The target is a Sel1 repeat protein from Bacteria, and the sequence may be one domain of it: MNPIKINLLKTLAQSGDSDAMLELADYYYIHENKRSLSAENFQMVFDYYSCLAEAGNDHAMVTLGAMYYEGVNIPQNFKLAKEWYEKSAQLGNPLAINNLGYCYYYGRDIPSDLKQAFYLFGKAAQLGHHNGMYKLGDMYYNGNYVPQDSPAAFYWYRQAEKITDESIPEYPNIAYRIGHCYLQGDGVVQDLLAALRWLQTAELGCYTFIQKGDAYAHLTLVRVKEDLEVLHHNLDTLKGHCGAELGYHNPLNM
The starting binder is a nanobody: EVQLVESGGGVVQPGGSLRLSCAASGSTDNLIFMAWYRQAPGKQRELVALITSSGSTISADSVKGRFTISRVNAKDTVYLQMNSLRPEDTALYYCYMAKALGDDVEEYWGQGTLVTVSS

Predicted complex (target, then binder):
Amino acid sequence: MNPIKINLLKTLAQSGDSDAMLELADYYYIHENKRSLSAENFQMVFDYYSCLAEAGNDHAMVTLGAMYYEGVNIPQNFKLAKEWYEKSAQLGNPLAINNLGYCYYYGRDIPSDLKQAFYLFGKAAQLGHHNGMYKLGDMYYNGNYVPQDSPAAFYWYRQAEKITDESIPEYPNIAYRIGHCYLQGDGVVQDLLAALRWLQTAELGCYTFIQKGDAYAHLTLVRVKEDLEVLHHNLDTLKGHCGAELGYHNPLNM
Amino acid sequence: EVQLVESGGGVVQPGGSLRLSCAASGSTDNLIFMAWYRQAPGKQRELVALITSSGSTISADSVKGRFTISRVNAKDTVYLQMNSLRPEDTALYYCYMAKALGDDVEEYWGQGTLVTVSS
């Protein structure tokens, strides 16, 4: 966004234009790096989303909830996060429905309830939200509330991938899950080269965020690196096995 | 529940050195990383350096080459060695820990230790 447009939006937002408030808040908090906001810019973003949420904007409500859930720039507060998610979910916001599912899944502000989490992730997935799709996949992969079902898990991971790309923050999480399924042969025939491609995609996607202390990106990267070690070992074993079986023996390396 | 206690802050001249210490009480199971953040008056907290559970480190560009983060694995203690200190390093320094709960994150903060760099 160019500086001329930013200044116009600031002027309009200061005069009470709700569309300008939303566009400017989303620019700084969602499309830019929220972890590097100045104190002045963060206060502006928080004030604009608060104003929009009080006026009934479901996107602003779920965004405030996420601010409290993640604790970026403000202290983490699961009670306030859940309250904002509930308000937004009552308006039908699919991301809020998904994020409320996280509260039940991990037991945030309330005891864990996997049945309710499954319902909420399923509803978010039915509304076409990629977060709900891959979390529903996780519940099938792990057998959370439902019997373990790797083919169902892989199906939902692929649905999430079909509607996403590298531009969204959650894409490394989706790519990792697909890569892991190919590595293990879970829900799909094992394919070590496909696993490598998907795991490398996940790794690159995490790299942008780890420099800023994004704990979610670090967590995903740890899991990706663990799988890459397994994959590398399997590829080395396969290479050595093919050489040994075909009589590939280099006596000069003895 | 984890509690983080910082120590080692103080007043130092430009070009001087300090070593900050952070002791964690409670479980460090499922550790993602430990870190030092700092907050100067009127500014947002900023990452100074972090160290992962595997011992890999990341430092902010503004302190790279001057500050070194390290960890004593057996004691759940993290250090920040600060060399060649500058007046702009004056801030309240916070210890931070991120732990995993499945695919989710739990964050823990210390109360901070003040570093003042003045002539």
């Amino acid at each position: 966004m160019n500086p001329i447009k930013i200044n116009l939006l600031k002027t309009l937002a200061q005069s009470g234009d709700s569309d300008a408030m939303l566009e400017l808040a989303d620019y700084y908090y969602i499309h830019e790096n929220k972890r590097s906001l100045s104190a002045e810019n963060f206060q502006m973003v928080f004030d604009y989303y608060s104003c929009l949420a009080e006026a009934g904007n479901d996107h602003a409500m779920v965004t405030l909830g996420a601010m409290y859930y993640e604790g970026v720039n403000i202290p983490q507060n699961f009670k306030l996060a859940k309250e904002w998610y509930e308000k937004s979910a009552q308006l039908g916001n699919p991301l809020a429905i998904n994020n409320l599912g996280y509260c039940y899944y991990y037991g945030r502000d309330i005891p864990s309830d996997l049945k309710q989490a499954f319902y909420l992730f399923g509803k978010a997935a039915q509304l076409g939200h990629h977060n709900g799709m891959y979390k529903l996949g996780d519940m099938y992969y792990n057998g959370n509330y439902v019997p373990q079902d790797s083919p169902a898990a892989f199906y939902w991971y692929r649905q999430a991938e079909k509607i996403t790309d590298e531009s969204i923050p959650e894409y490394p999480n989706i790519a990792y899950r697909i890569g892991h399924c190919y590595l293990q042969g879970d829900g799909v025939v094992q394919d070590l080269l496909a696993a490598l491609r998907w795991l490398q995609t996940a790794e690159l996607g995490c790299y942008t965020f780890i420099q800023k202390g994004d704990a979610y990106a670090h967590l995903t990267l740890v899991r990706v690196k663990e799988d890459l070690e397994v994959l590398h070992h399997n590829l080395d074993t396969l290479k050595g096995h093919c050489g040994a079986e075909l009589g590939y023996h280099n006596p000069l390396n003895m | 529940e984890v509690q983080l206690v910082e120590s080692g802050g103080g007043v130092v001249q430009p070009g001087g050195s300090l070593r900050l210490s952070c002791a964690a009480s409670g479980s460090t199971d499922n550790l993602i990383f430990m870190a030092w953040y700092r907050q100067a008056p009127g500014k947002q907290r900023e990452l100074v350096a972090l160290i992962t559970s595997s011992g890999s480190t990341i430092s902010a560009d503004s302190v790279k080459g001057r500050f070194t983060i390290s960890r004593v694995n057996a004691k759940d203690t993290v250090y920040l060695q600060m060399n060649s200190l500058r007046p702009e390093d004056t801030a309240l320094y916070y210890c931070y820990m991120a732990k995993a709960l499945g695919d989710d994150v739990e964050e823990y903060w210390g109360q901070g230790t003040l570093v003042t760099v003045s002539s």
Every structure and every outcome discussed here is computed; none has been measured.

Q: Count residues straight along each chain and consider I58K/D103Y/D104F/V105Y. In the baseline, the binder's Ile58 (CDR2) rests against the target's Ile210 and Gln211. The other three sit in CDR3: Asp103 forms salt bridges with target Arg177 and Arg223, Asp104 forms one with Arg108 and hydrogen bonds to Tyr69 and Tyr216, and Val105 lies against Ala215 and Tyr216. Choose one label for the candidate: beneficial, detrimental or neutral.

A: Detrimental, by a large predicted margin, so the baseline stays. The model cannot place this candidate reliably, which leaves no new contacts to read. A likely reason is that two acids facing arginines have become uncharged aromatics.

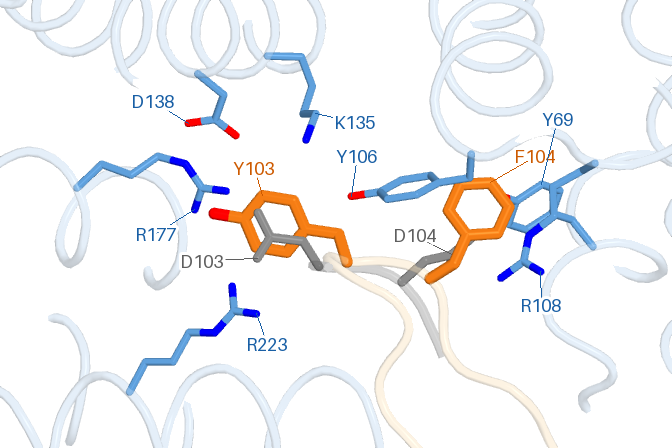
D103Y and D104F laid onto the earlier pose, with the old side chains gray, the new ones orange and target residues such as Tyr69, Arg108 and Arg177 blue. Only one of the repeated predictions is pictured each time, with dashes for its possible hydrogen bonds; the text goes by what most predictions agree on, which may be fewer bonds.

Q: Now L101F/E106D, both in CDR3. Binder Leu101 sits against target Tyr106, and binder Glu106 forms a salt bridge with target Arg108. Is this candidate expected to increase the affinity of the binder for the target?

A: No; a large decrease is expected, and the baseline stays. Again no trustworthy pose emerges. Perhaps size matters here, since phenylalanine is bulkier than leucine and aspartate shorter than glutamate, but the pair cannot be untangled.

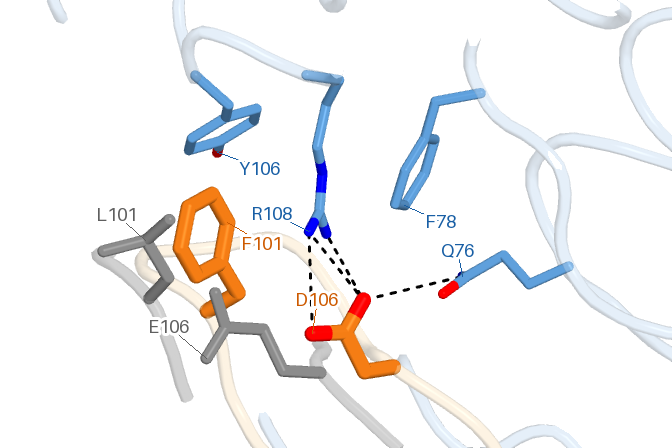
L101F and E106D, with target residues Gln76, Phe78, Tyr106 and Arg108.

Q: Consider I58V/D103N. Ile58 still touches target Ile210 and Gln211; Asp103 pairs with Arg177 and Arg223, though it also lies near the like-charged Asp138 of the target. What is the expected binding outcome?

A: Probably diminished binding, and the baseline stays. The binder settles into a different pose. Val58 merely grazes His218, while Asn103 lies against Tyr141 and Arg177 and hydrogen-bonds to Tyr157. Asparagine carries no charge, so the salt bridges are gone, a plausible cause.

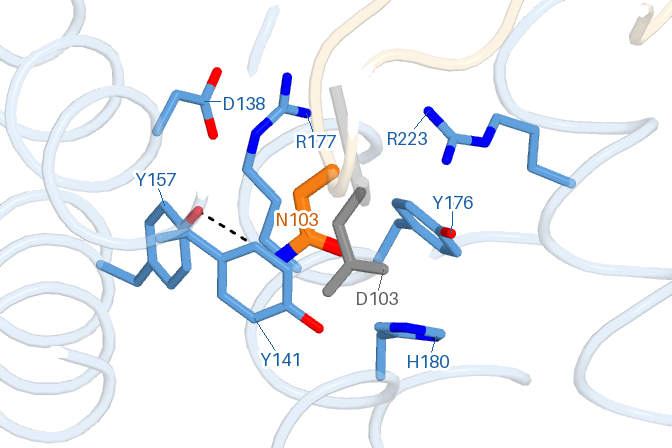
D103N, with the old binder laid onto the new pose, near target residues Asp138, Tyr157, Arg177 and Arg223.

Q: Next, V105L/E107P at the end of CDR3. Val105 contacts target Ala215 and Tyr216; Glu107 has only slight contact with Glu70, Gly71 and Gln76. Does this candidate make the binder a better binder?

A: Yes, it is predicted to, and it becomes the new baseline. The pose shifts. Leu105 keeps both old contacts and adds Leu219, and Pro107 rests on Gln76. Leucine's larger nonpolar side chain probably covers more of this greasy patch, though the two replacements were not separated.

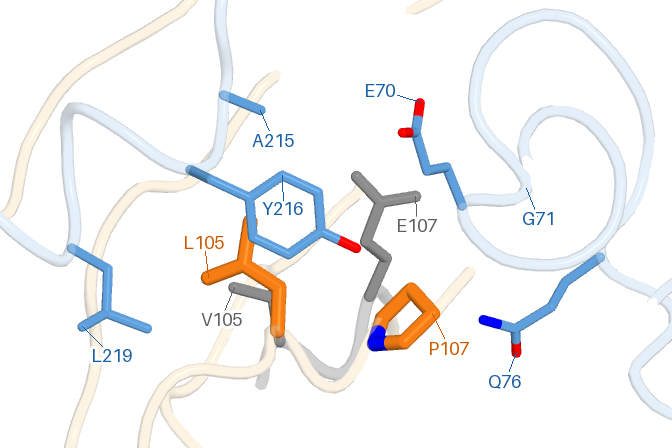
V105L and E107P, with target residues Glu70, Gln76, Ala215, Tyr216 and Leu219.

Q: Take F33M/G102T. Binder Phe33, in CDR1, touches target Ala215 and His218; Gly102, in CDR3, lies lightly near Tyr106, Leu219 and Arg223. Is predicted binding gained or reduced?

A: Reduced, and the baseline stays. Met33 keeps His218 but not Ala215, while the backbone of residue 102 now hydrogen-bonds to Arg223. Contacts are both won and lost elsewhere, and they do not explain the result.

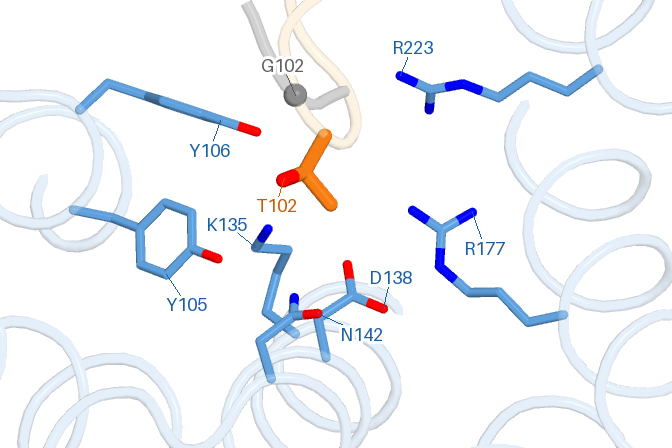
G102T, with target residues Tyr106, Lys135, Asp138, Arg177 and Arg223.

Q: Consider I32V/L50I. Binder Ile32 (CDR1) rests on target His218, Leu219 and Val222; Leu50 (CDR2) just reaches His218. Choose one label for the candidate: beneficial, detrimental or neutral.

A: Neutral, by prediction, and the baseline stays. Val32 loses Val222 but keeps the other two, and Ile50 still only brushes His218. Swapping one aliphatic side chain for a similar one probably changes little here.

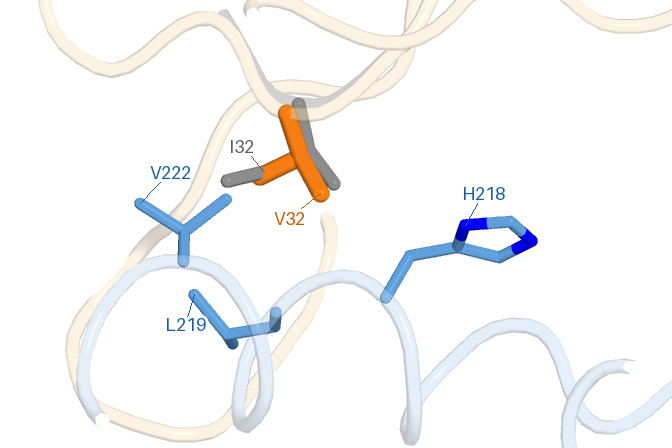
I32V, with target residues His218, Leu219 and Val222.

Q: Back to CDR3 with D103E/D104S. Asp103 now has salt bridges to target Lys135 and Arg177 and hydrogen bonds to Tyr102 and Tyr106. Asp104 still holds Arg108, Tyr69 and Tyr216. Is the candidate expected to increase the affinity of the binder for the target?

A: No; a large decrease is expected, and the baseline stays. The model finds no dependable pose. Serine has no charge to offer Arg108, which may be part of the trouble.

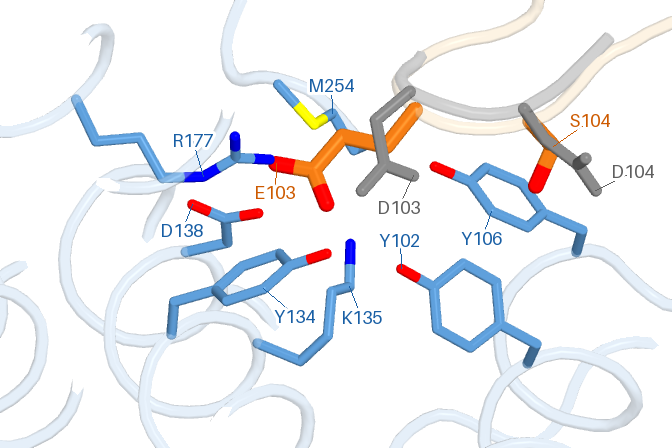
D103E and D104S laid onto the earlier pose, with target residues Tyr102, Tyr106, Lys135 and Arg177.

Q: Now four replacements in and beside CDR2: S54Y/S56D/I58N/S59D. Ser54 and Ser56 have no lasting target contact, Ile58 rests on target Arg35, and Ser59 scarcely meets it. What is the expected binding outcome?

A: Probably improved binding, and this is the new baseline. Tyr54 touches Val222 and Lys225 and hydrogen-bonds to the backbone of Val222; Asn58 hydrogen-bonds to Arg35. Asp56 and Asp59 find no steady partner yet. Tyrosine, large and able to hydrogen-bond, plausibly makes use of a surface that serine left empty, but the four share any credit.

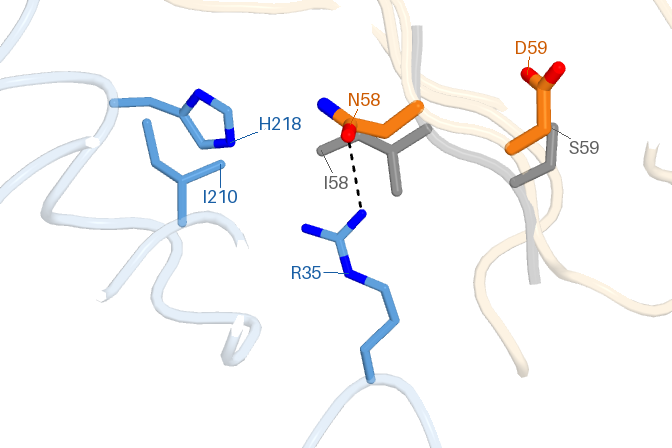
I58N and S59D, with target residues Arg35, Ile210 and His218.

Q: Try D103E/D104E, keeping both negative charges. Asp103 pairs with target Lys135 and Arg177 and bonds to Tyr102 and Tyr106; Asp104 holds Arg108, Tyr69 and Tyr216. Does this make the binder a better binder?

A: No, a much worse one, by prediction, and the baseline stays. Glu103 keeps Arg177 but loses Lys135 and Tyr102. Glu104 keeps Arg108 and Tyr69 but loses Tyr216. The charge is unchanged, so the extra length of glutamate is the likely culprit.

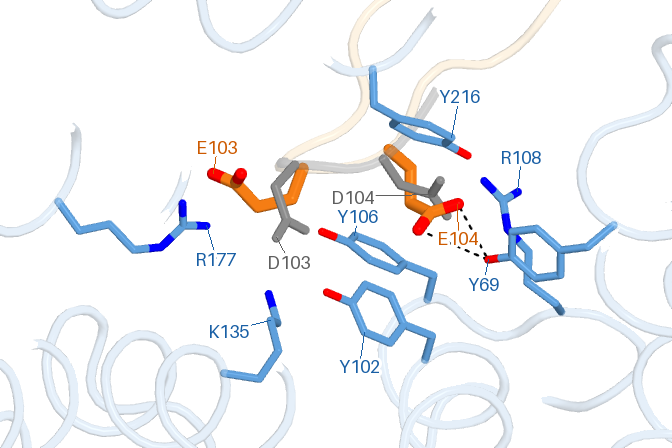
D103E and D104E, with target residues Tyr69, Tyr102, Arg108, Lys135, Arg177 and Tyr216.

Q: Consider F33L/T52D. Phe33 (CDR1) touches target Ala215 and His218, and Thr52 (CDR2) only skims His218. Is predicted binding gained or reduced?

A: Gained, and the candidate becomes the baseline. Leu33 keeps His218 and gives up Ala215. Asp52 hydrogen-bonds to His218 and also touches Val222. An acid beside a histidine is a sensible polar match, though the two replacements came together.

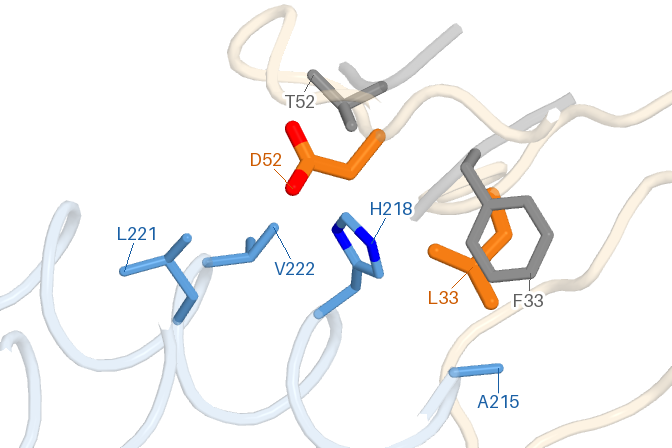
F33L and T52D, with target residues Ala215, His218, Leu221 and Val222.

Q: Next, Y54R/D104E. Tyr54 now touches target Val222, Lys225, Glu226 and Glu229, with a hydrogen bond to Glu229; Asp104 has its usual partners, Arg108, Tyr69 and Tyr216. Choose one label for the candidate: beneficial, detrimental or neutral.

A: Detrimental, by prediction, and the baseline stays. Arg54 gains a salt bridge with Glu229 but loses Glu226. Glu104 keeps Arg108 yet again loses its hydrogen bond to Tyr216, perhaps because it is longer than aspartate.

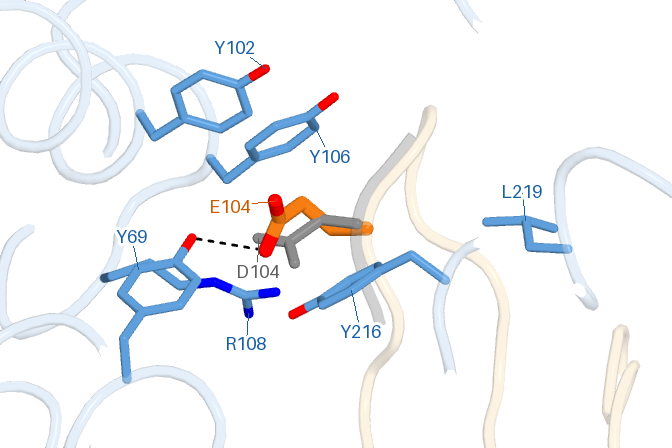
D104E, with target residues Tyr69, Tyr102, Tyr106, Arg108 and Tyr216.

Q: Consider L50Y/Y54W/A100G/L101V. In CDR2, Leu50 rests on target His218 and Tyr54 spans Val222 to Glu229. In CDR3, Ala100 lightly meets Leu219 and Arg223, while Leu101 sits on Tyr106 and bonds to it through its backbone. Is the candidate expected to increase the affinity of the binder for the target?

A: No; a decrease is expected, and the baseline stays. Tyr50 adds Arg35, but Asp52 loses His218. Trp54 reaches Leu221 yet drops both glutamates, Gly100 just meets Leu219, and Val101 hardly touches Tyr106. Valine's smaller size may explain that last loss; the overall result has no single clear cause.

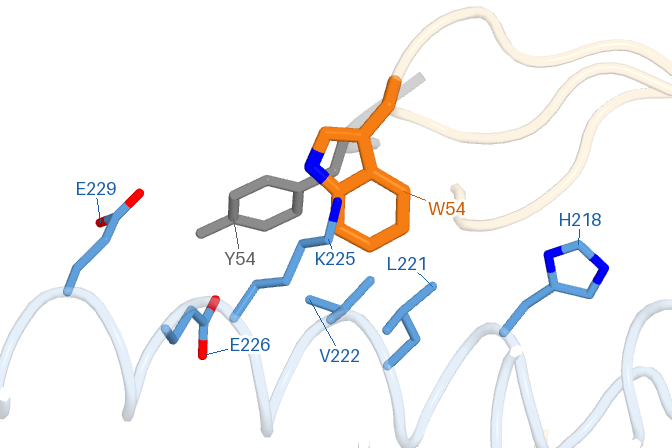
Y54W, with target residues His218, Val222, Lys225, Glu226 and Glu229.

Q: Now L50D/Y54L/D56E/D103N. Leu50, Tyr54 and Asp103 are placed as before, and Asp56 (CDR2) now has a salt bridge with target Lys225 and a hydrogen bond to Tyr207. What is the expected binding outcome?

A: Probably diminished binding, and the baseline stays. Asp50 scarcely reaches His218, Leu54 loses both glutamates, and Glu56 keeps Tyr207 but not Lys225. Asn103 bonds to Asp138 and Arg223 but, being uncharged, forfeits its salt bridges with Lys135 and Arg177, a likely contributor.

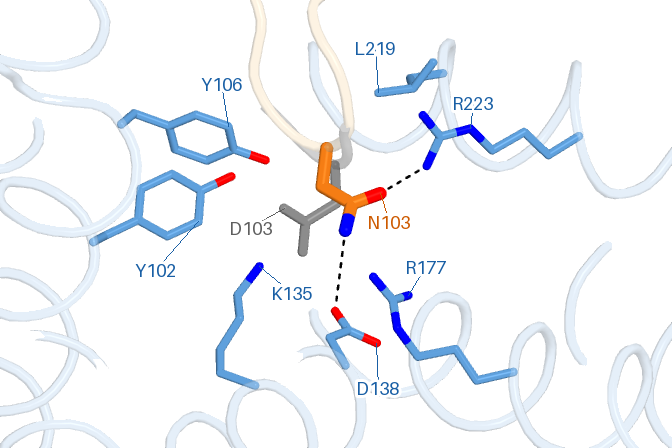
D103N, with target residues Tyr102, Tyr106, Lys135, Asp138, Arg177 and Arg223.

Q: Finally, D104M/E106W in CDR3. Both acids form salt bridges with target Arg108, and Asp104 also bonds to Tyr69 and Tyr216. Does this make the binder a better binder?

A: No, a much worse one, by prediction, and the baseline stays. Met104 rests on Tyr106 and Arg108, while Trp106 finds no steady contact. Arg108 has lost both of its acidic partners, which probably costs a good deal.

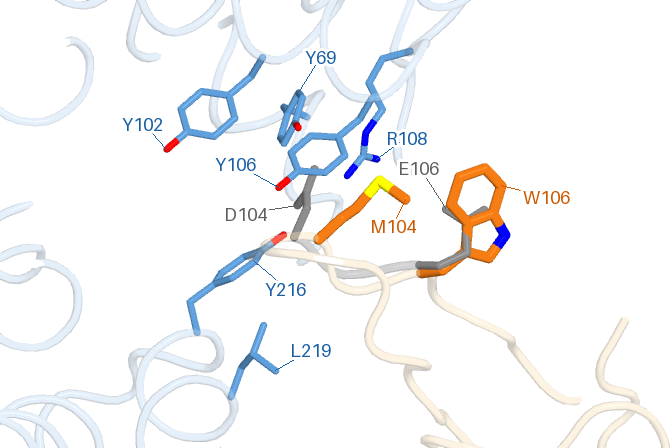
D104M and E106W, with target residues Tyr69, Tyr106, Arg108 and Tyr216.

The overall best is therefore the F33L/T52D candidate, which also carries the two earlier sets of gains and is predicted to be far better than the start: EVQLVESGGGVVQPGGSLRLSCAASGSTDNLILMAWYRQAPGKQRELVALIDSYGDTNDADSVKGRFTISRVNAKDTVYLQMNSLRPEDTALYYCYMAKALGDDLEPYWGQGTLVTVSS

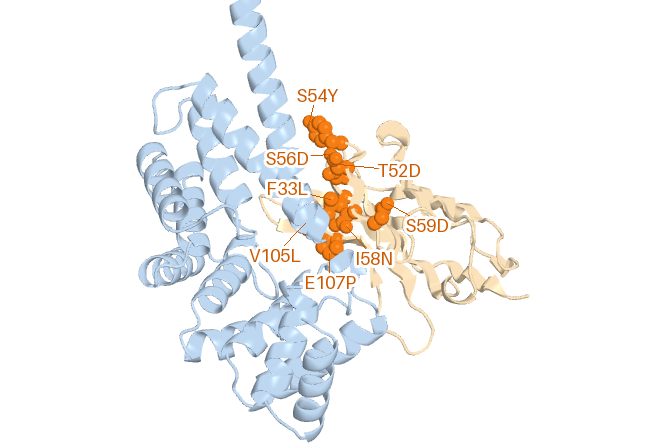
The whole final complex, with the target pale blue, the binder pale orange and the side chains that differ from the start as orange spheres.

So what does this target want from a binder? The predictions favor acids in CDR3, facing a basic, tyrosine-rich surface. Asp103 meets Lys135 and Arg177, Asp104 meets Arg108 and two tyrosines, and Glu106 also meets Arg108. Every replacement tried at these positions ranks lower, even those that keep the charge but change the length, though always in company with another replacement. Leu101 suits Tyr106, and neither phenylalanine nor valine did better in combination. Leucine at 105 suits the nonpolar patch around Leu219.

In CDR2, the predictions favor Tyr54 across Val222, Lys225 and the nearby glutamates, Asp52 by His218, Asp56 by Lys225 and Tyr207, and a polar Asn58 by Arg35. Positions 32 and 50 want modest aliphatic side chains; isoleucine and valine look interchangeable at 32, as do leucine and isoleucine at 50. What to avoid, above all, is stripping the acids from CDR3 or assuming that glutamate can stand in for aspartate.